Q: How can a binder grip a patch of small and greasy side chains bordered by acidic ones, which are costly to pull out of water? That is the problem on this transcriptional regulator from Burkholderiaceae.

The target, possibly one domain of the protein: MTVDAGHDEARGGEPPEGEGEDGLDPVIVAVLGCLRDALSETPGRAWSLAKLSKRSQVPMSTLRRTLTELDAAGITKTELNEEGIGHAALTEEGIVLSEALFGGQG

The starting minibinder, 86 residues long: SLERQRKTIIMLFRTLVKLYKLGIMTEKNVLNIISKAIGDKEIKKEAKSYMKRVFSSKDPKEQEKIINEFREYAIKAFKKLAEEQN

Modelled complex:
Amino acid sequence: MTVDAGHDEARGGEPPEGEGEDGLDPVIVAVLGCLRDALSETPGRAWSLAKLSKRSQVPMSTLRRTLTELDAAGITKTELNEEGIGHAALTEEGIVLSEALFGGQG
Amino acid sequence: SLERQRKTIIMLFRTLVKLYKLGIMTEKNVLNIISKAIGDKEIKKEAKSYMKRVFSSKDPKEQEKIINEFREYAIKAFKKLAEEQN
């Protein structure tokens, strides 16, 4: 059980998070992996944040914060429809990044 | 295609700089991704070298200049690869 999403972000410095291999935040890995799954399973159709939260096992508040950061980096795009239902997908930059992270070919 | 590969690598490089500057990725994360993403040994080595210069810079204008220098390098490198295929 981790509290990375809320607690470590409140600190001032750069914590040595991502103690998994290469130090990448496991939440970011989970979210990007889930978005890559969405691209593979339903090309051209973004998944709702609810579906992403369930499939990635990332709590909704953490997911929203993570997507805000990833949107700012230009690798995801999160949009709300008129019903207020959020959807997110990888951008072209995000697809390139996910291939580099998960594809394994060079 | 080599043109697609070139555009992909340039896009990846710029994206990694943004993620690094936002604190989302460490220097180690960035270099490891470059190693996995670029198959050509010389281009991989150069991409890492340019990125290390970004890590050493605190000036956003200098960082942007380095990104553009890498773009120019990549254009020349992929042109050379295309000539070697023929």

A: Initially, binder helix 1 lies across target A73, V96, L97 and A100, while the following loop and helix 2 reach target D22, L24, E69 and L101. These structures are computed, so every effect on binding is a prediction, not a measurement.

Q: What do L19→A in helix 1 and A37→T in helix 2 do?

A: Together they are predicted to be harmful. Binder L19 rests against target A73 and L97, whereas alanine only grazes target A73 and I75, and the binder shifts. Position 37 skims target A100 either way. Lost nonpolar packing is a plausible cause, though neither substitution is isolated.

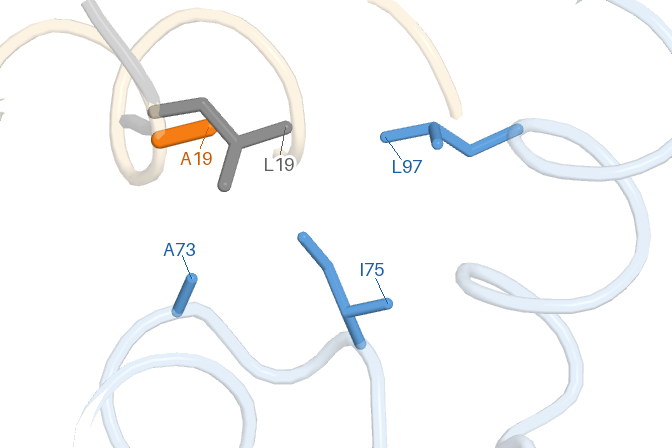
L19→A near target A73, I75 and L97, with the old side chain gray, the new one orange and target residues blue. The close-ups each come from a single predicted structure, whose polar contacts are dashed; a bond that most other predictions lack is treated as absent in the text.

Q: And T8→I, in helix 1?

A: It is predicted to be strongly harmful. Both side chains sit against target V96, so the contacts do not explain the loss. The parent sequence, meaning the best design so far, remains the starting one.

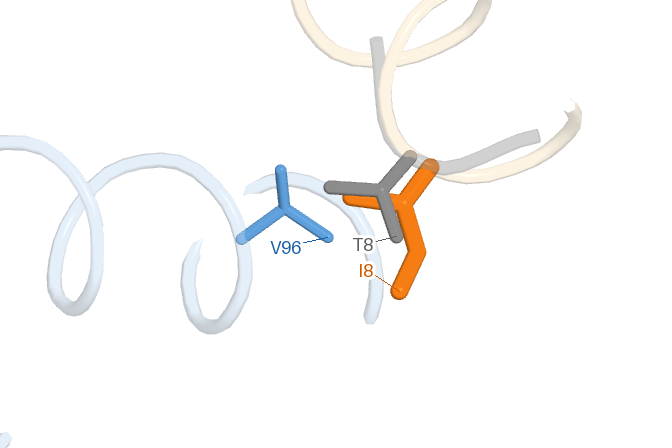
T8→I beside target V96.

Q: What about L16→Y with K18→A, in the same helix?

A: The pair is predicted to be very harmful, and no reliable binding arrangement emerges. In the parent sequence, L16 brushes target L97, while K18 lies against target A73 and hydrogen bonds to its backbone. Alanine's side chain cannot make that bond, but either substitution could be responsible.

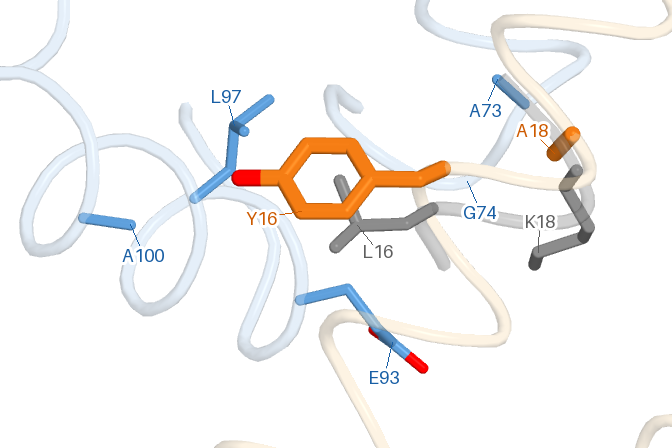
K18→A and L16→Y with target A73, G74, E93 and L97.

Q: How does helix 2 take N32→Q and I33→W?

A: This trial is predicted to be severely harmful. Binder N32 originally meets target D22, and I33 meets target L101; afterward, the binder's placement is uncertain. Tryptophan may be too bulky here, although glutamine could contribute.

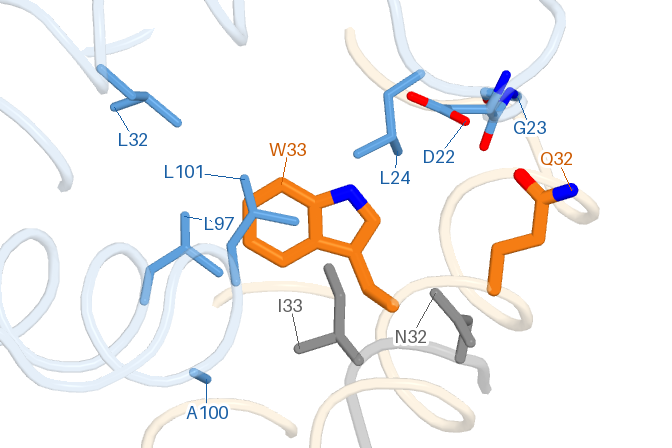
I33→W and N32→Q with target D22, L24 and L101.

Q: What follows from K28→D, also in helix 2?

A: It is predicted to be harmful. The lysine lightly touches target D22, whereas aspartate keeps no lasting contact and the binder moves. Repulsion between the negative charges is a likely reason.

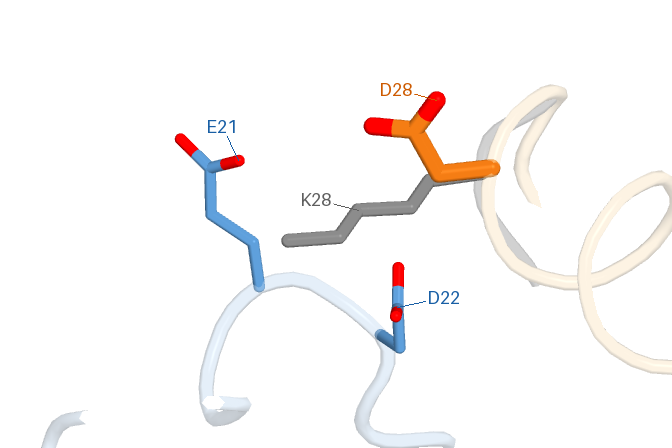
K28→D near target E21 and D22.

Q: And I24→H, in the loop?

A: Histidine is predicted to be highly harmful. Binder I24 leans on target E69, but the variant has no dependable placement. A polar ring may fit poorly where a branched hydrocarbon sits.

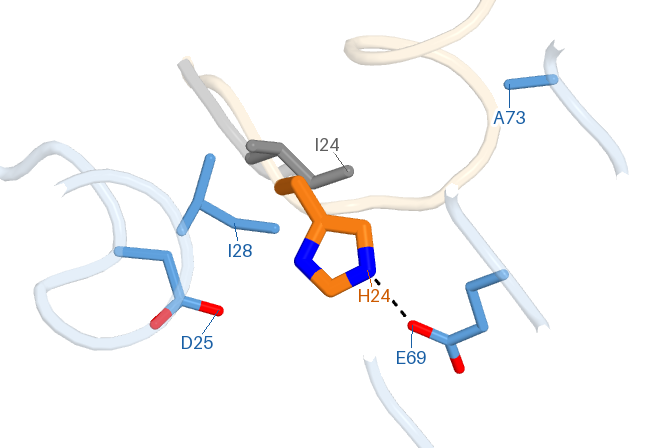
I24→H among target D25, I28, E69 and A73.

Q: What does L16→Y do alone?

A: It is predicted to be strongly harmful, again leaving the arrangement unresolved, even with K18 intact. Binder L16 hardly reaches target L97, so contacts explain little. Perhaps the larger ring disturbs the binder's own packing.

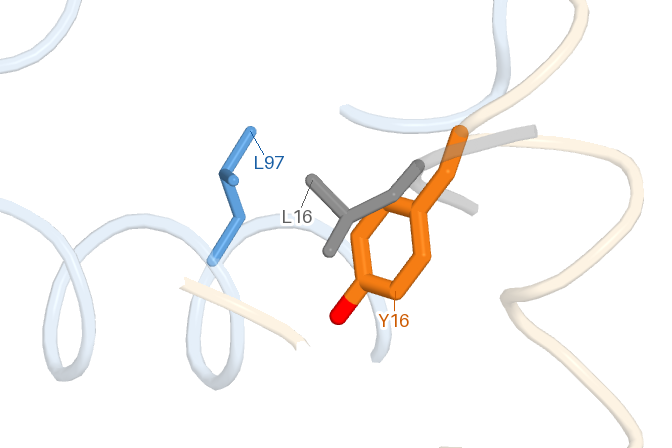
L16→Y beside target L97.

Q: How about L12→F with L19→W, both in helix 1?

A: They are predicted to be very harmful, with no trustworthy fit. Binder L12 normally nestles against target V96, L97 and A100, and L19 against target A73 and L97. Aromatic rings may overfill these spaces, though their separate effects are unknown.

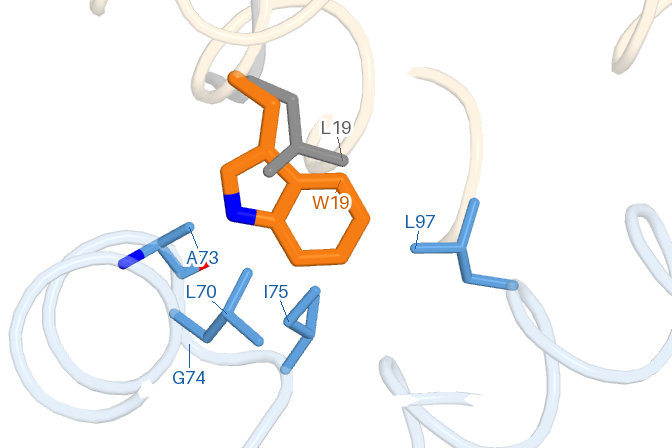
L19→W overlaid on the parent sequence's pose, near target A73, I75 and L97.

Q: What happens with L22→M, late in helix 1, plus I24→V?

A: The combination is predicted to be severely harmful. Methionine extends leucine's contact with target A73 to A72, while valine gives up target E69 and only skims target L24 and I28. The binder shifts, bringing its L19 against target I75. This trial alone cannot apportion the loss.

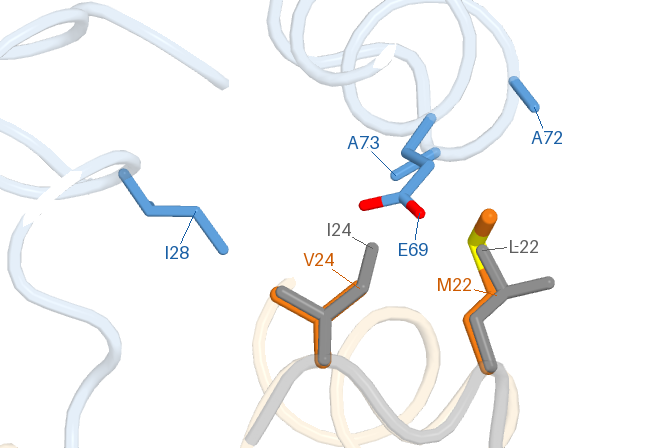
L22→M and I24→V with target I28, E69, A72 and A73.

Q: And L16→R with K18→M?

A: These are predicted to be highly harmful, and the binder cannot be placed reliably. Arginine introduces charge near target L97, while methionine cannot reproduce lysine's hydrogen bond to target A73. Either could matter.

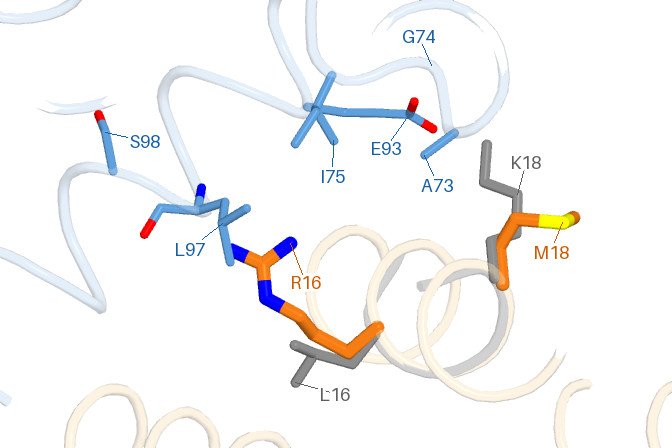
K18→M and L16→R overlaid on the parent sequence's pose, near target A73, E93 and L97.

Q: What of L19→K with N29→H in helix 2?

A: This pair is predicted to be strongly harmful, leaving no clear arrangement. Lysine puts charge where leucine meets nonpolar target A73 and L97. Histidine replaces an asparagine that touches target L24 and hydrogen bonds to the backbone of target D22, a geometry the ring may not match.

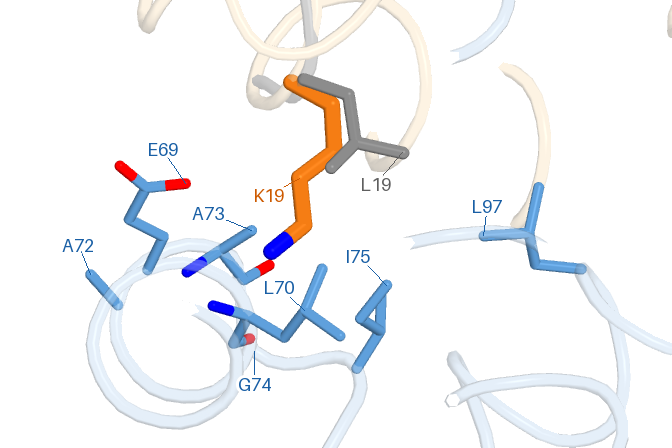
L19→K overlaid on the parent sequence's pose, near target A73, I75 and L97.

Q: What does L22→M do by itself?

A: It is predicted to be helpful and enters the parent sequence. The binder shifts, and methionine covers target A72 as well as A73, probably because its longer, flexible chain can spread over these small residues. That points to I24→V as the liability in the earlier pairing.

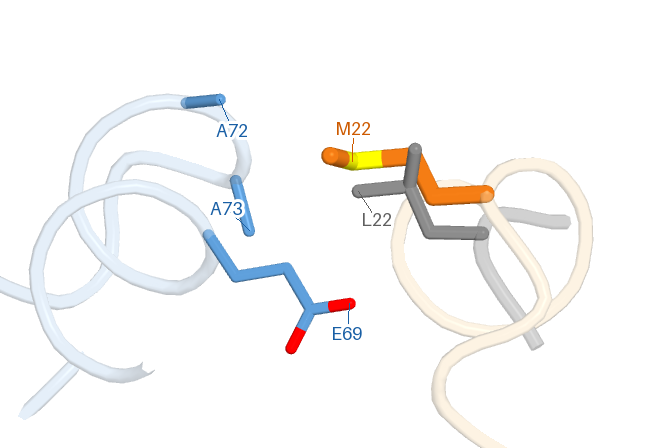
L22→M beside target E69, A72 and A73.

Q: With M22 in place, how do the loop substitutions I24→V and M25→I fare?

A: They are predicted to be very harmful. Valine trades packing against target E69 for glancing contact with target I28 and L70. Binder M25 spans target L24 and L97, whereas isoleucine scarcely reaches the former. Binder L19 gains contact with target A73 and I75, apparently too little to offset the shorter loop side chains.

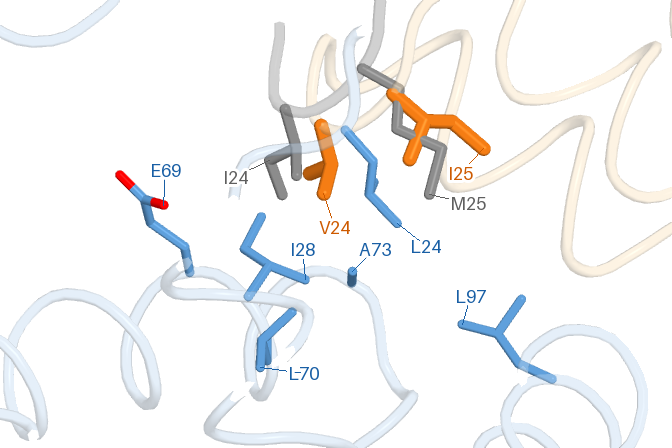
I24→V and M25→I with target L24, I28, E69 and L97.

Q: And T15→N, in helix 1?

A: Asparagine is predicted to be severely harmful. Threonine grazes target I75 and E93; asparagine presses against target A73, G74 and I75 and hydrogen bonds to that glycine's backbone. However, the binder shifts: M11 loses target E92, L12 loses target A100, and K18 loses its bond to target A73. The new contacts seem to come at the expense of better ones.

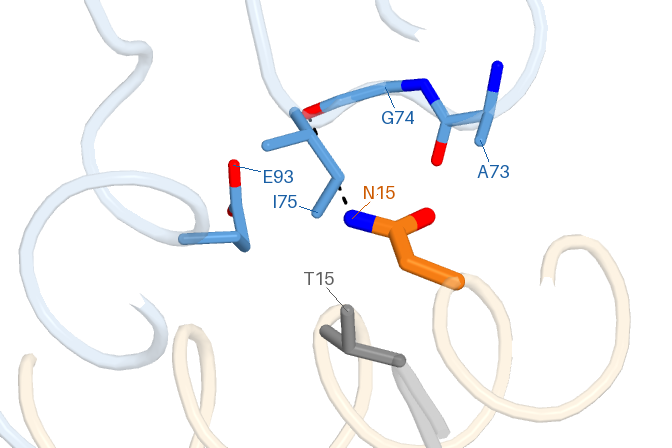
T15→N among target A73, G74, I75 and E93.

Q: What about Q5→N with L16→R, along that helix?

A: The trial is predicted to be highly harmful, with no credible placement. Binder Q5 has no persistent target contact, while L16 lies at the edge of target L97. Suspicion falls on arginine, since every variant replacing L16 has lost its defined fit.

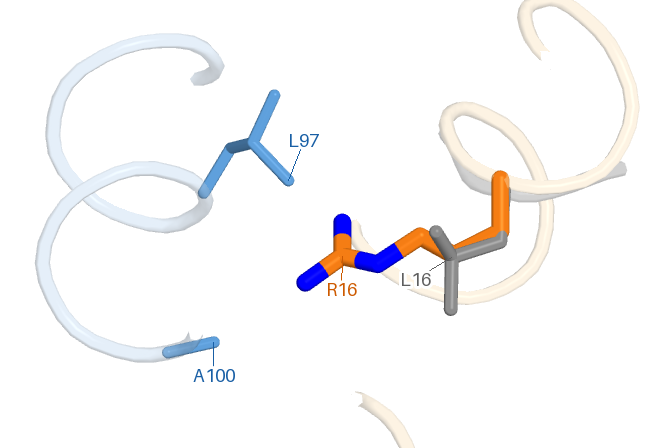
L16→R near target L97 and A100.

Q: How do T8→A and T15→I fare together?

A: They are predicted to be helpful, and both join M22 in the parent sequence. Alanine mostly withdraws from target V96, while isoleucine turns threonine's marginal contact into packing against target E93, V96 and L97. That added nonpolar surface plausibly drives the gain, but neither substitution appears alone.

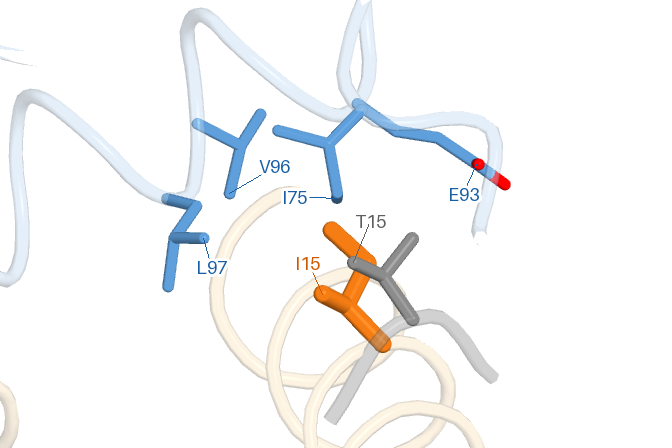
T15→I with target I75, E93, V96 and L97.

Q: What does I24→R do on that background?

A: It is predicted to be strongly harmful. Binder I24 now only brushes target L24, I28, E69 and A73, yet arginine leaves the complex ill-defined. Despite the nearby acid, a long charged chain may not suit this partly greasy spot.

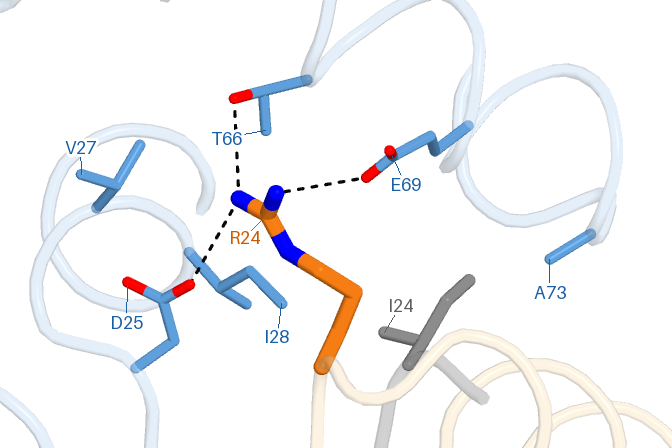
I24→R near target D25, I28, E69 and A73.

Q: And I24→Y?

A: Tyrosine is predicted to be very harmful. It replaces isoleucine's light touches with packing against target I28 and E69 and a hydrogen bond to that glutamate. These contacts look favorable and do not account for the outcome.

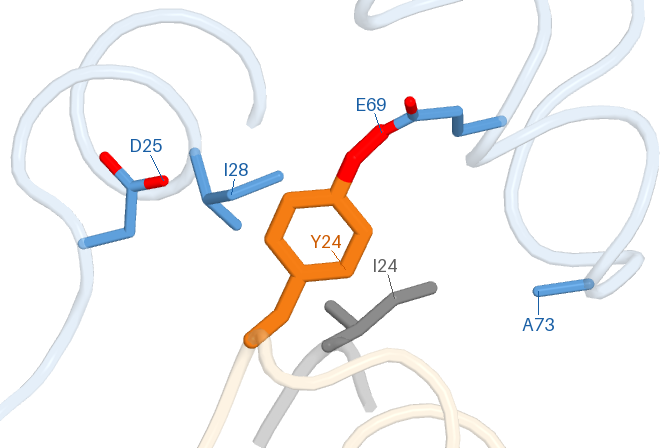
I24→Y near target D25, I28, E69 and A73.

Q: Which design comes out best overall?

A: The one carrying T8→A, T15→I and L22→M. Together they are predicted to be strongly helpful relative to the start, and the interface is modeled with confidence.

Its sequence: SLERQRKAIIMLFRILVKLYKMGIMTEKNVLNIISKAIGDKEIKKEAKSYMKRVFSSKDPKEQEKIINEFREYAIKAFKKLAEEQN

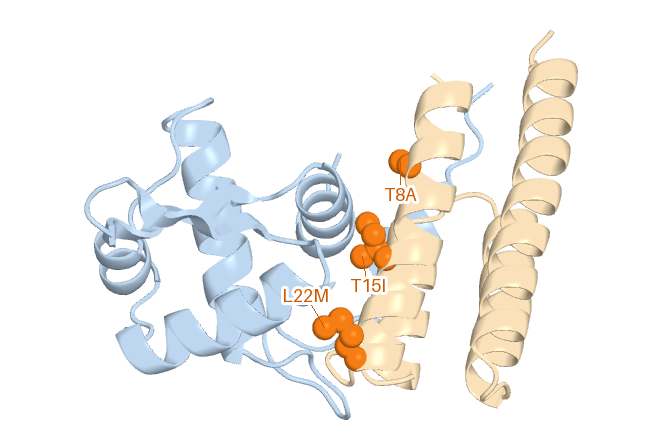
The final complex, with the target pale blue, the binder pale orange and side chains differing from the start as orange spheres.

Q: What does this target want from a binder?

A: The predictions favor a nonpolar, nonaromatic face on helix 1, with M11, L12, I15 and L19 covering the target helix around V96 and L97, and flexible M22 over target A72 and A73. Binder M25 and I33 extend that surface to target L24 and L101.

Around it, they favor hydrogen bond donors: binder K18, N29 and K36 reach the target backbone at A73, D22 and L101, respectively. Positively charged binder K28 forms a salt bridge with target D22.

They also favor keeping binder L16 and I24, however light their contacts. They disfavor an acid at binder position 28, asparagine at 15 and isoleucine at 8. Less certainly, because the substitutions come paired, they argue against shrinking L19 or M25 and against putting rings or charges into the nonpolar face.